Reading an acid-fringed greasy patch: an antibody against an Hpt domain protein

Let's start with the chemical problem. This site offers a binder two very different surfaces at once: helices that expose greasy and aromatic side chains, and around them a scatter of acidic groups, with a few polar loop residues and a lysine mixed in. A binder has to bury the first without leaving the second unanswered. The target is an Hpt domain-containing protein from a Lachnospiraceae bacterium, and the binder is an antibody Fv, with heavy chain HC and light chain LC. Every structure and every outcome here is a model's computation, not a laboratory measurement, so whether any of these designs really binds is unknown.

The target: MSDRLFRESDGIDEDTCLSMYDNSYDFYKLVLESFMNDMEKAVNGMKEHFAAEDAENYRIFVHGLKGVGGSAGATHLVEMATQSNALIKEGKWEEAAKFHEPIINELERLREIIPERIRSHTGQ

The starting design, our first template: VH: EVQLVESGGGLVQPGGSLRLSCAASGFNIRNVILHWVRQAPGKGLEWVAYIAALVSYTSYADSVKGRFTISADTSKNTAYLQMNSLRAEDTAVYYCARLPQPTRGGEPSAYWGQGTLVTVSS VL: DIQMTQSPSSLSASVGDRVTITCRASQSVSKRLAWYQQKPGKAPKLLIYSASNLQSGVPSRFSGSGSGTDFTLTISSLQPEDFATYYCQQLYSEPFTFGQGTKVEIK

The predicted pose of the binder on its target:
Amino acid sequence: MSDRLFRESDGIDEDTCLSMYDNSYDFYKLVLESFMNDMEKAVNGMKEHFAAEDAENYRIFVHGLKGVGGSAGATHLVEMATQSNALIKEGKWEEAAKFHEPIINELERLREIIPERIRSHTGQ
Amino acid sequence: EVQLVESGGGLVQPGGSLRLSCAASGFNIRNVILHWVRQAPGKGLEWVAYIAALVSYTSYADSVKGRFTISADTSKNTAYLQMNSLRAEDTAVYYCARLPQPTRGGEPSAYWGQGTLVTVSS
Amino acid sequence: DIQMTQSPSSLSASVGDRVTITCRASQSVSKRLAWYQQKPGKAPKLLIYSASNLQSGVPSRFSGSGSGTDFTLTISSLQPEDFATYYCQQLYSEPFTFGQGTKVEIK
């Protein structure tokens, strides 16, 4: 029986994450909670350094999103963060900056969705 | 085969310190919640702490908060319980354990070590 | 903290008896309740998880029921190997408290 945390439309690869975490919902919820804290820090750091056009400090936050997003199953976020990080490393700030709004929008979308899914999830 | 083996117990004076180890095999401690549970001689079970090493998350019972620290060395697949400012009421057998939890499509993984005795006495 | 109260604290029974042990939580723990058996000098052994699900390898004479605050462990026909101490544990919220235990002794 399906006892999923996320709907298909949420854009979270729950299946891959649970396979890594011994199918444990309790452990995955801790990962998601940690991701929520990291997302809040990333949104603030990215906005600050984007406004200052500080590419190297901006990249530090974007790079961190690849790791924590991967652990949480946020595949669209990881894809965008990976491209932005690579472009900054190549010195292509203007191209990387085009990912700023999509990344912020995805982070804010996930910040609304994830707590609700955790709260509404019934343990079996 | 999953195994948990505690070690490091012994006799210690009040106010002293001791570090317990929990050597794990058959799974990666980085990807699970690992618990310490204790049992005073002739008494019931008391939950002490857990660690989720992947996210550096820890939690403690109020009775040990500020005195005990749970940690993990994932390269050795081993968890630790550092116990400071020990009191007579900390005398117990200490178990490391994986406790039952909701799982996708399967039975929970529940495993206990053999325990290691800590005696806090003058 | 959620307090878990077991009843009775001890009981004497004969082989073949039906044994019932209760566990009451001070607030709802949904179905996040486990039952353990422990014999002297040994680590606890999981019997029941999620209030009513029998752990693999545990005899079918063991059963669990309940949700919320009131839970029951039943042994339908007590066997010689069932003389032990039984604990409930809530896994709903930290700290993950245990009941005080129920010792089942031979009459």
């Amino acid at each position: 029986m399906s006892d999923r945390l996320f709907r298909e439309s949420d854009g979270i690869d729950e299946d891959t994450c649970l396979s890594m975490y011994d199918n444990s919902y309790d452990f995955y919820k801790l990962v998601l909670e940690s991701f929520m804290n990291d997302m809040e820090k990333a949104v603030n750091g990215m906005k600050e350094h984007f406004a200052a056009e500080d590419a190297e400090n901006y990249r530090i936050f974007v790079h961190g999103l690849k790791g924590v997003g991967g652990s949480a199953g946020a595949t669209h976020l990881v894809e965008m963060a990976t491209q932005s990080n690579a472009l900054i490393k190549e010195g292509k700030w203007e191209e990387a900056a085009k990912f700023h709004e999509p990344i912020i929008n995805e982070l804010e979308r996930l910040r609304e969705i994830i707590p609700e899914r955790i709260r509404s999830h019934t343990g079996q | 085969e999953v195994q948990l083996v505690e070690s490091g117990g012994g006799l210690v004076q009040p106010g002293g310190s001791l570090r317990l180890s929990c050597a794990a095999s058959g799974f990666n401690i980085r990807n699970v919640i690992l618990h310490w549970v204790r049992q005073a001689p002739g008494k019931g079970l008391e939950w002490v702490a857990y660690i989720a090493a992947l996210v550096s998350y820890t939690s403690y019972a109020d009775s040990v908060k500020g005195r005990f620290t749970i940690s993990a060395d994932t390269s050795k697949n081993t968890a630790y319980l550092q116990m400071n400012s020990l009191r007579a009421e900390d005398t117990a057998v200490y178990y490391c354990a994986r406790l039952p939890q909701p799982t996708r499509g399967g039975e929970p993984s529940a495993y206990w070590g053999q325990g290691t005795l800590v005696t806090v006495s003058s | 903290d959620i307090q878990m109260t077991q009843s009775p604290s001890s009981l004497s029974a004969s082989v073949g008896d039906r044994v019932t042990i209760t566990c009451r939580a001070s607030q709802s723990v949904s179905k996040r309740l486990a039952w353990y058996q422990q014999k002297p000098g040994k680590a606890p052994k999981l019997l029941i998880y999620s209030a009513s699900n029998l752990q693999s390898g545990v005899p079918s004479r063991f059963s669990g029921s309940g949700s919320g605050t009131d839970f029951t462990l039943t042994i339908s026909s007590l066997q010689p190997e069932d003389f032990a101490t039984y604990y409930c544990q809530q896994l709903y919220s930290e700290p993950f408290t245990f009941g005080q235990g129920t010792k089942v002794e031979i009459k």

Numbering simply runs along each chain as shown. In the starting model, HC Ile33, Tyr50, Ala52, Leu54, Val55 and Tyr57 cover the greasy side, around target Phe27 and Leu30. HC Arg98 and Arg104 and LC Arg32 form salt bridges with target Asp22, Asp15 and Asp26. Each variant below is compared with the current template.

1. We begin with two HC mutations, Leu54Phe and Gln101Ala. The predicted binding verdict: worsened, so the template stays. Leu54 packs against target Tyr21 and Phe27, and Phe54 extends that contact to Val31 and Ser71. Gln101 hydrogen-bonds to target Ser24 and rests on Asp26; Ala101 keeps only the Asp26 contact. The likely reason is that the lost polar bond costs more than the extra greasy contact returns, though the pair can't be separated.

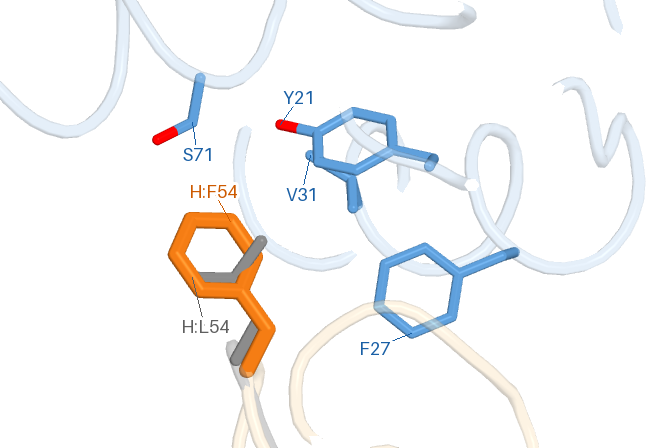
HC Leu54Phe near target Tyr21, Phe27, Val31 and Ser71, with the old side chain in gray, the new one in orange and target residues in blue. These views use one predicted model apiece and draw its polar contacts as dashes; some don't hold up in repeat predictions, and the text doesn't count them.

2. Next, HC Arg98Asn. Judged against the template, this variant's predicted hold on the target is far looser, and the template stays. Arg98 forms a salt bridge with target Asp22. Asparagine is shorter and carries no charge, so it can't replace that bridge, which probably explains much of the loss. The model gives no reliable placement for the variant, so its new contacts can't be read.

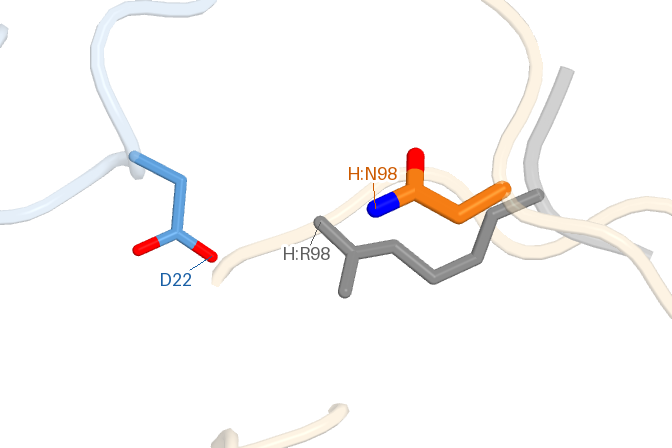
HC Arg98Asn beside target Asp22.

3. Now two HC mutations together, Ile33Trp and Arg104Phe. Following them, the complex shows severely impaired predicted binding, and the template stays. Ile33 sits on target Asp26, Phe27 and Leu30. Arg104 has a salt bridge with Asp15, hydrogen bonds to Ser19 and Asn23, and packing on Leu18, Asn23 and Tyr25. Phenylalanine can't supply the charge, a plausible part of the damage. Again the model settles on no trustworthy pose, and the share of each mutation stays unknown.

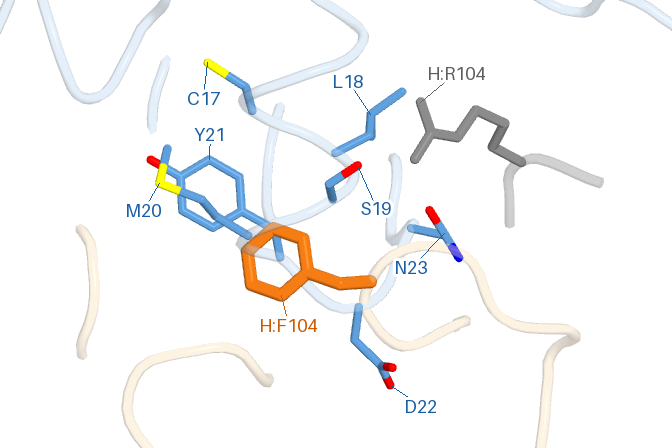
HC Arg104Phe, laid onto the earlier design's pose, near target Asp15's neighbors Leu18, Ser19, Met20, Tyr21, Asp22 and Asn23.

4. Let's talk about HC Arg104Asn with LC Ser50Gln. The pair is predicted to hurt binding badly, so the template stays. Asn104 still packs on target Leu18, Asn23 and Tyr25, but the Asp15 salt bridge and all of Arg104's hydrogen bonds are gone. LC position 50 makes only marginal contact either way, shifting from Gln124 to Gly123, while LC Arg32 gains packing on Gln124. The missing charge at HC 104 is the likelier cause, although the two mutations were made together.

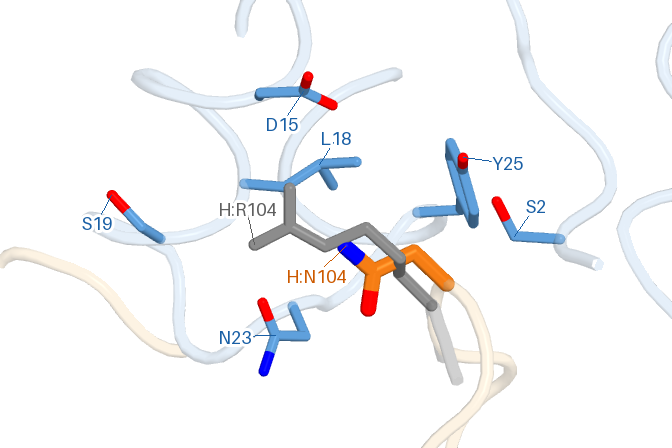
HC Arg104Asn near target Asp15, Leu18, Ser19, Asn23 and Tyr25.

5. Here we have HC Thr103Ser and LC Arg32Phe. Put simply, they are predicted to make this binder stick to the target just as before, and the template stays. Ser103 keeps the packing on target Asn23. LC Phe32 gives up the salt bridge with Asp26 for a faint touch on Gln124. Elsewhere HC Val55 gains Leu30 and Gln101 gains a hydrogen bond to Asp26, while Gln101, Pro102 and Arg104 each lose a contact. These small trades may cancel out.

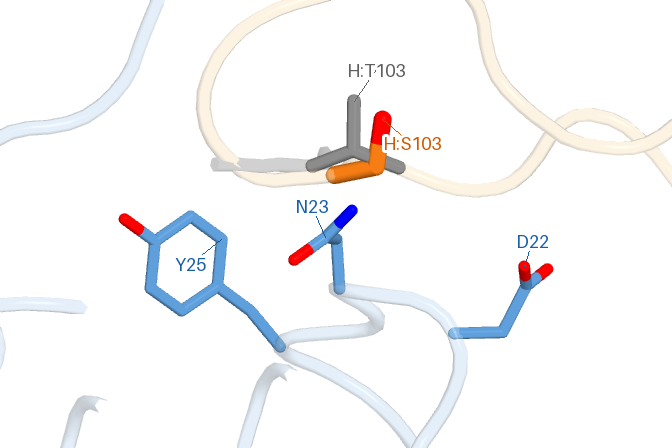
HC Thr103Ser near target Asp22, Asn23 and Tyr25.

6. Two neighbors in HC change together: Gln101Asn and Pro102Glu. For binding to the target, the pair is predicted to be beneficial, and this variant becomes the template. Asn101 keeps the hydrogen bond to target Ser24 and packs on Ser24 as well as Asp26. Glu102 keeps the backbone pairing with Tyr25, now packs on it, and adds a backbone hydrogen bond to Asp26 and a salt bridge with Lys29. Its charge also sits near that of Asp26, an unfavorable match. The new contacts probably outweigh this, but the pair shares the credit.

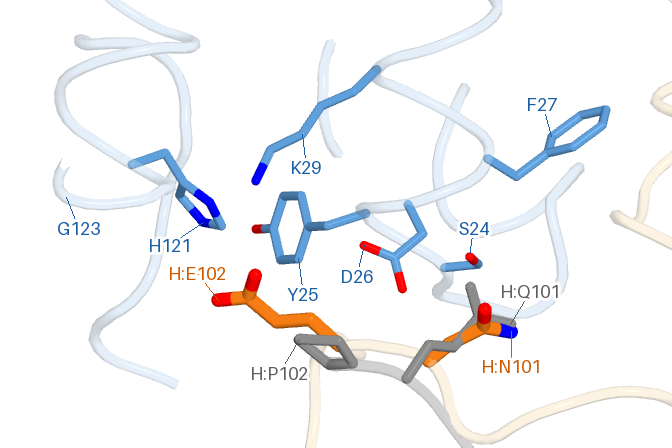
HC Gln101Asn and Pro102Glu near target Ser24, Tyr25, Asp26, Phe27 and Lys29.

7. A single HC mutation, Asn31Phe. The predicted binding verdict: improved, and we carry it forward as the template. Asn31 packs on target Tyr21; Phe31 keeps that contact and adds Met20. A large aromatic side chain suits these greasy neighbors better than a small polar one, which is the likely source of the gain.

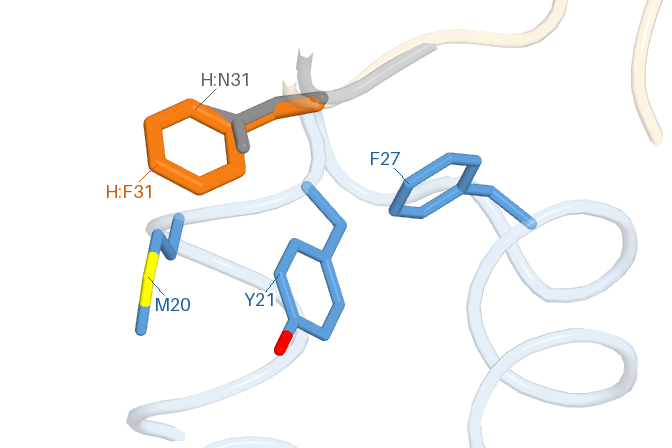
HC Asn31Phe near target Met20, Tyr21 and Phe27.

8. Then HC Tyr57Lys. Judged against the template, the variant's predicted hold on the target is neither firmer nor looser, so the template stays. Both side chains pack on target Leu30. Lysine has a long carbon chain beneath its charge, and that probably covers the leucine about as well as the tyrosine ring does.

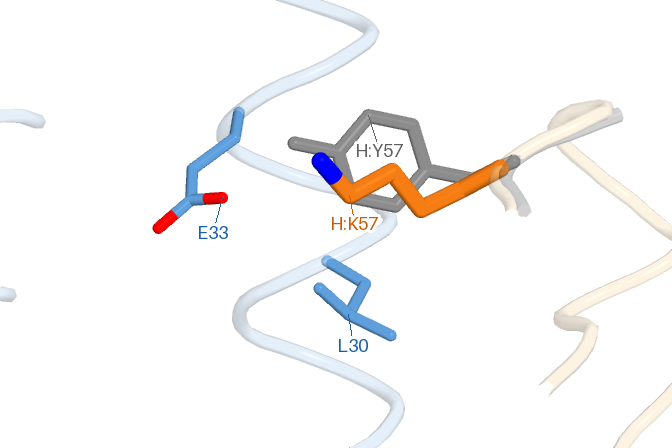
HC Tyr57Lys near target Leu30 and Glu33.

9. Two HC mutations, Phe31Ile and Glu102Met. Following them, the complex shows essentially unchanged predicted binding, and the template stays. Ile31 keeps target Tyr21 but loses Met20. Met102 gives up the Lys29 salt bridge and the awkward closeness to Asp26, keeps both backbone bonds and the Tyr25 packing, and adds His121. Asn101 no longer packs on Ser24. Greasy contact may be compensating for lost charge pairing here.

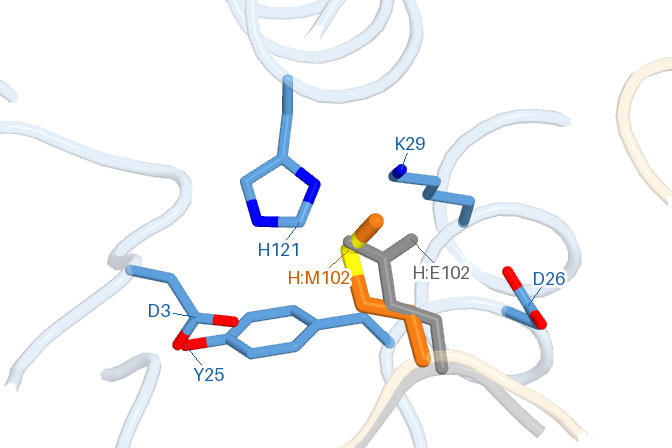
HC Glu102Met near target Asp3, Tyr25, Asp26, Lys29 and His121.

10. Let's talk about HC Ile33Glu. It is predicted to hurt binding badly, and the template stays. Ile33 rests on target Phe27 and Leu30, with Asp26 alongside. Glutamate brings a negative charge to a greasy spot beside an acid, a poor match on both counts and the probable reason. No dependable pose comes out of the model, so the new contacts remain unseen.

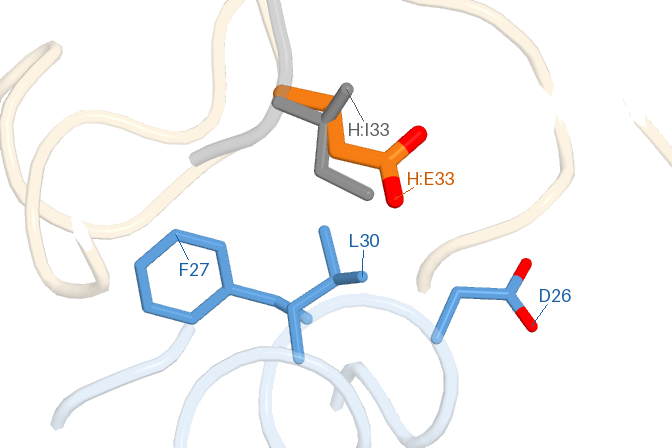
HC Ile33Glu, laid onto the earlier design's pose, near target Asp26, Phe27 and Leu30.

11. HC Tyr57Lys returns, this time with HC Ser109Lys. Put simply, the pair is predicted to make this binder stick to the target more tightly, and it becomes the template. Lys57 packs on target Leu30 as before. Ser109 hydrogen-bonds to Asp22; Lys109 packs on that residue instead. Since Tyr57Lys alone was neutral on this same template, the gain points to Ser109Lys or to the combination, and a positive charge near an acid is a reasonable explanation.

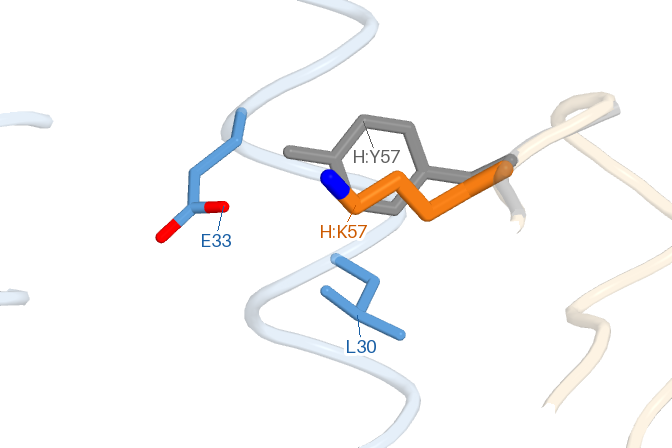
HC Tyr57Lys near target Leu30 and Glu33.

12. Two more in HC: Arg30Phe and Asn101Lys. For binding to the target, they are predicted to be strongly detrimental, and the template stays. Position 30 only grazes target Phe27 before and after. Lys101 loses the hydrogen bond to Ser24 and most of its contact with Ser24 and Asp26. Lys109 also lets go of Asp22, while Val55 gains Leu30. The lost polar contacts probably matter, but the mutations aren't separated.

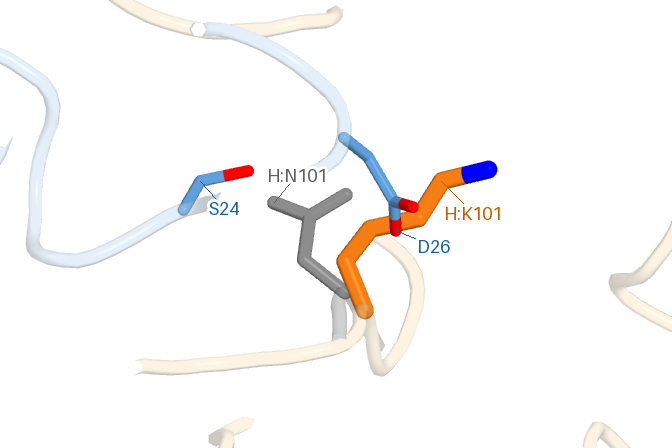
HC Asn101Lys near target Ser24 and Asp26.

13. Now HC Thr103Tyr with LC Arg32Lys. The predicted binding verdict: worsened, and the template stays. Tyr103 packs on target Asn23 and adds Ser24. But LC Lys32 loses the salt bridge with Asp26 and sits near Lys29, positive facing positive. HC Asn101 loses its hydrogen bond to Ser24, and Arg104 loses one to the backbone of Asp15. Together these losses plausibly outweigh the added packing.

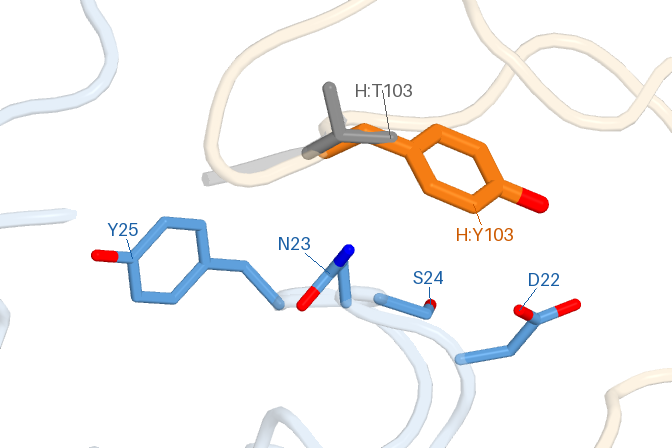
HC Thr103Tyr near target Asp22, Asn23, Ser24 and Tyr25.

14. Finally, HC Ala52Trp and Glu102Val. Judged against the template, this variant's predicted hold on the target is far looser, and the template stays. Trp52 spreads from target Phe27 onto Tyr21 and Val31, and Val102 packs on Tyr21 and Phe27. Yet the whole pose shifts: Phe31 loses Met20, Ile33 loses Asp26 and Leu30, and Glu102's bonds disappear. Tryptophan's bulk may be forcing the move, though either mutation could contribute.

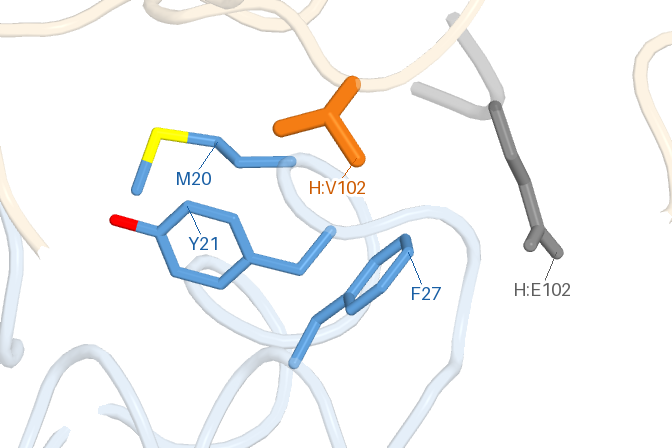
HC Glu102Val, with the old binder laid onto the new pose, near target Met20, Tyr21 and Phe27.

So the best design overall is the variant from paragraph 11, predicted to be far better than the start. It carries Asn31Phe, Tyr57Lys, Gln101Asn, Pro102Glu and Ser109Lys, all in HC.

The final design: VH: EVQLVESGGGLVQPGGSLRLSCAASGFNIRFVILHWVRQAPGKGLEWVAYIAALVSKTSYADSVKGRFTISADTSKNTAYLQMNSLRAEDTAVYYCARLPNETRGGEPKAYWGQGTLVTVSS VL: DIQMTQSPSSLSASVGDRVTITCRASQSVSKRLAWYQQKPGKAPKLLIYSASNLQSGVPSRFSGSGSGTDFTLTISSLQPEDFATYYCQQLYSEPFTFGQGTKVEIK

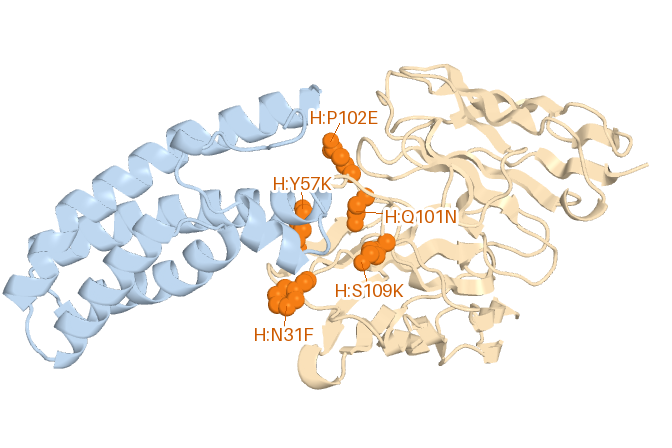
The whole final complex, target in pale blue and binder in pale orange, with side chains that differ from the start as orange spheres.

What does this target want from a binder? The predictions favor a greasy side chain at HC 33, over Phe27 and Leu30, and warn against an acid there. At HC 31 they favor a hydrophobic residue facing Tyr21; phenylalanine beats asparagine, and isoleucine may serve too. HC 98 should keep its arginine for Asp22. HC 104 probably should as well, for Asp15, though both replacements came with partners. At HC 101, a small polar residue that holds Ser24 looks best; every variant losing that bond fares worse, always alongside other changes. HC 102 seems to accept glutamate or methionine while its backbone bonds hold. HC 57 tolerates tyrosine or lysine over Leu30, and lysine at HC 109 looks helpful near Asp22. LC 32 is less clear: losing its salt bridge is tolerated in one pairing and not in another. Above all, be wary of bulk at HC 52: more contact with the greasy patch is no gain if the rest of the interface has to move.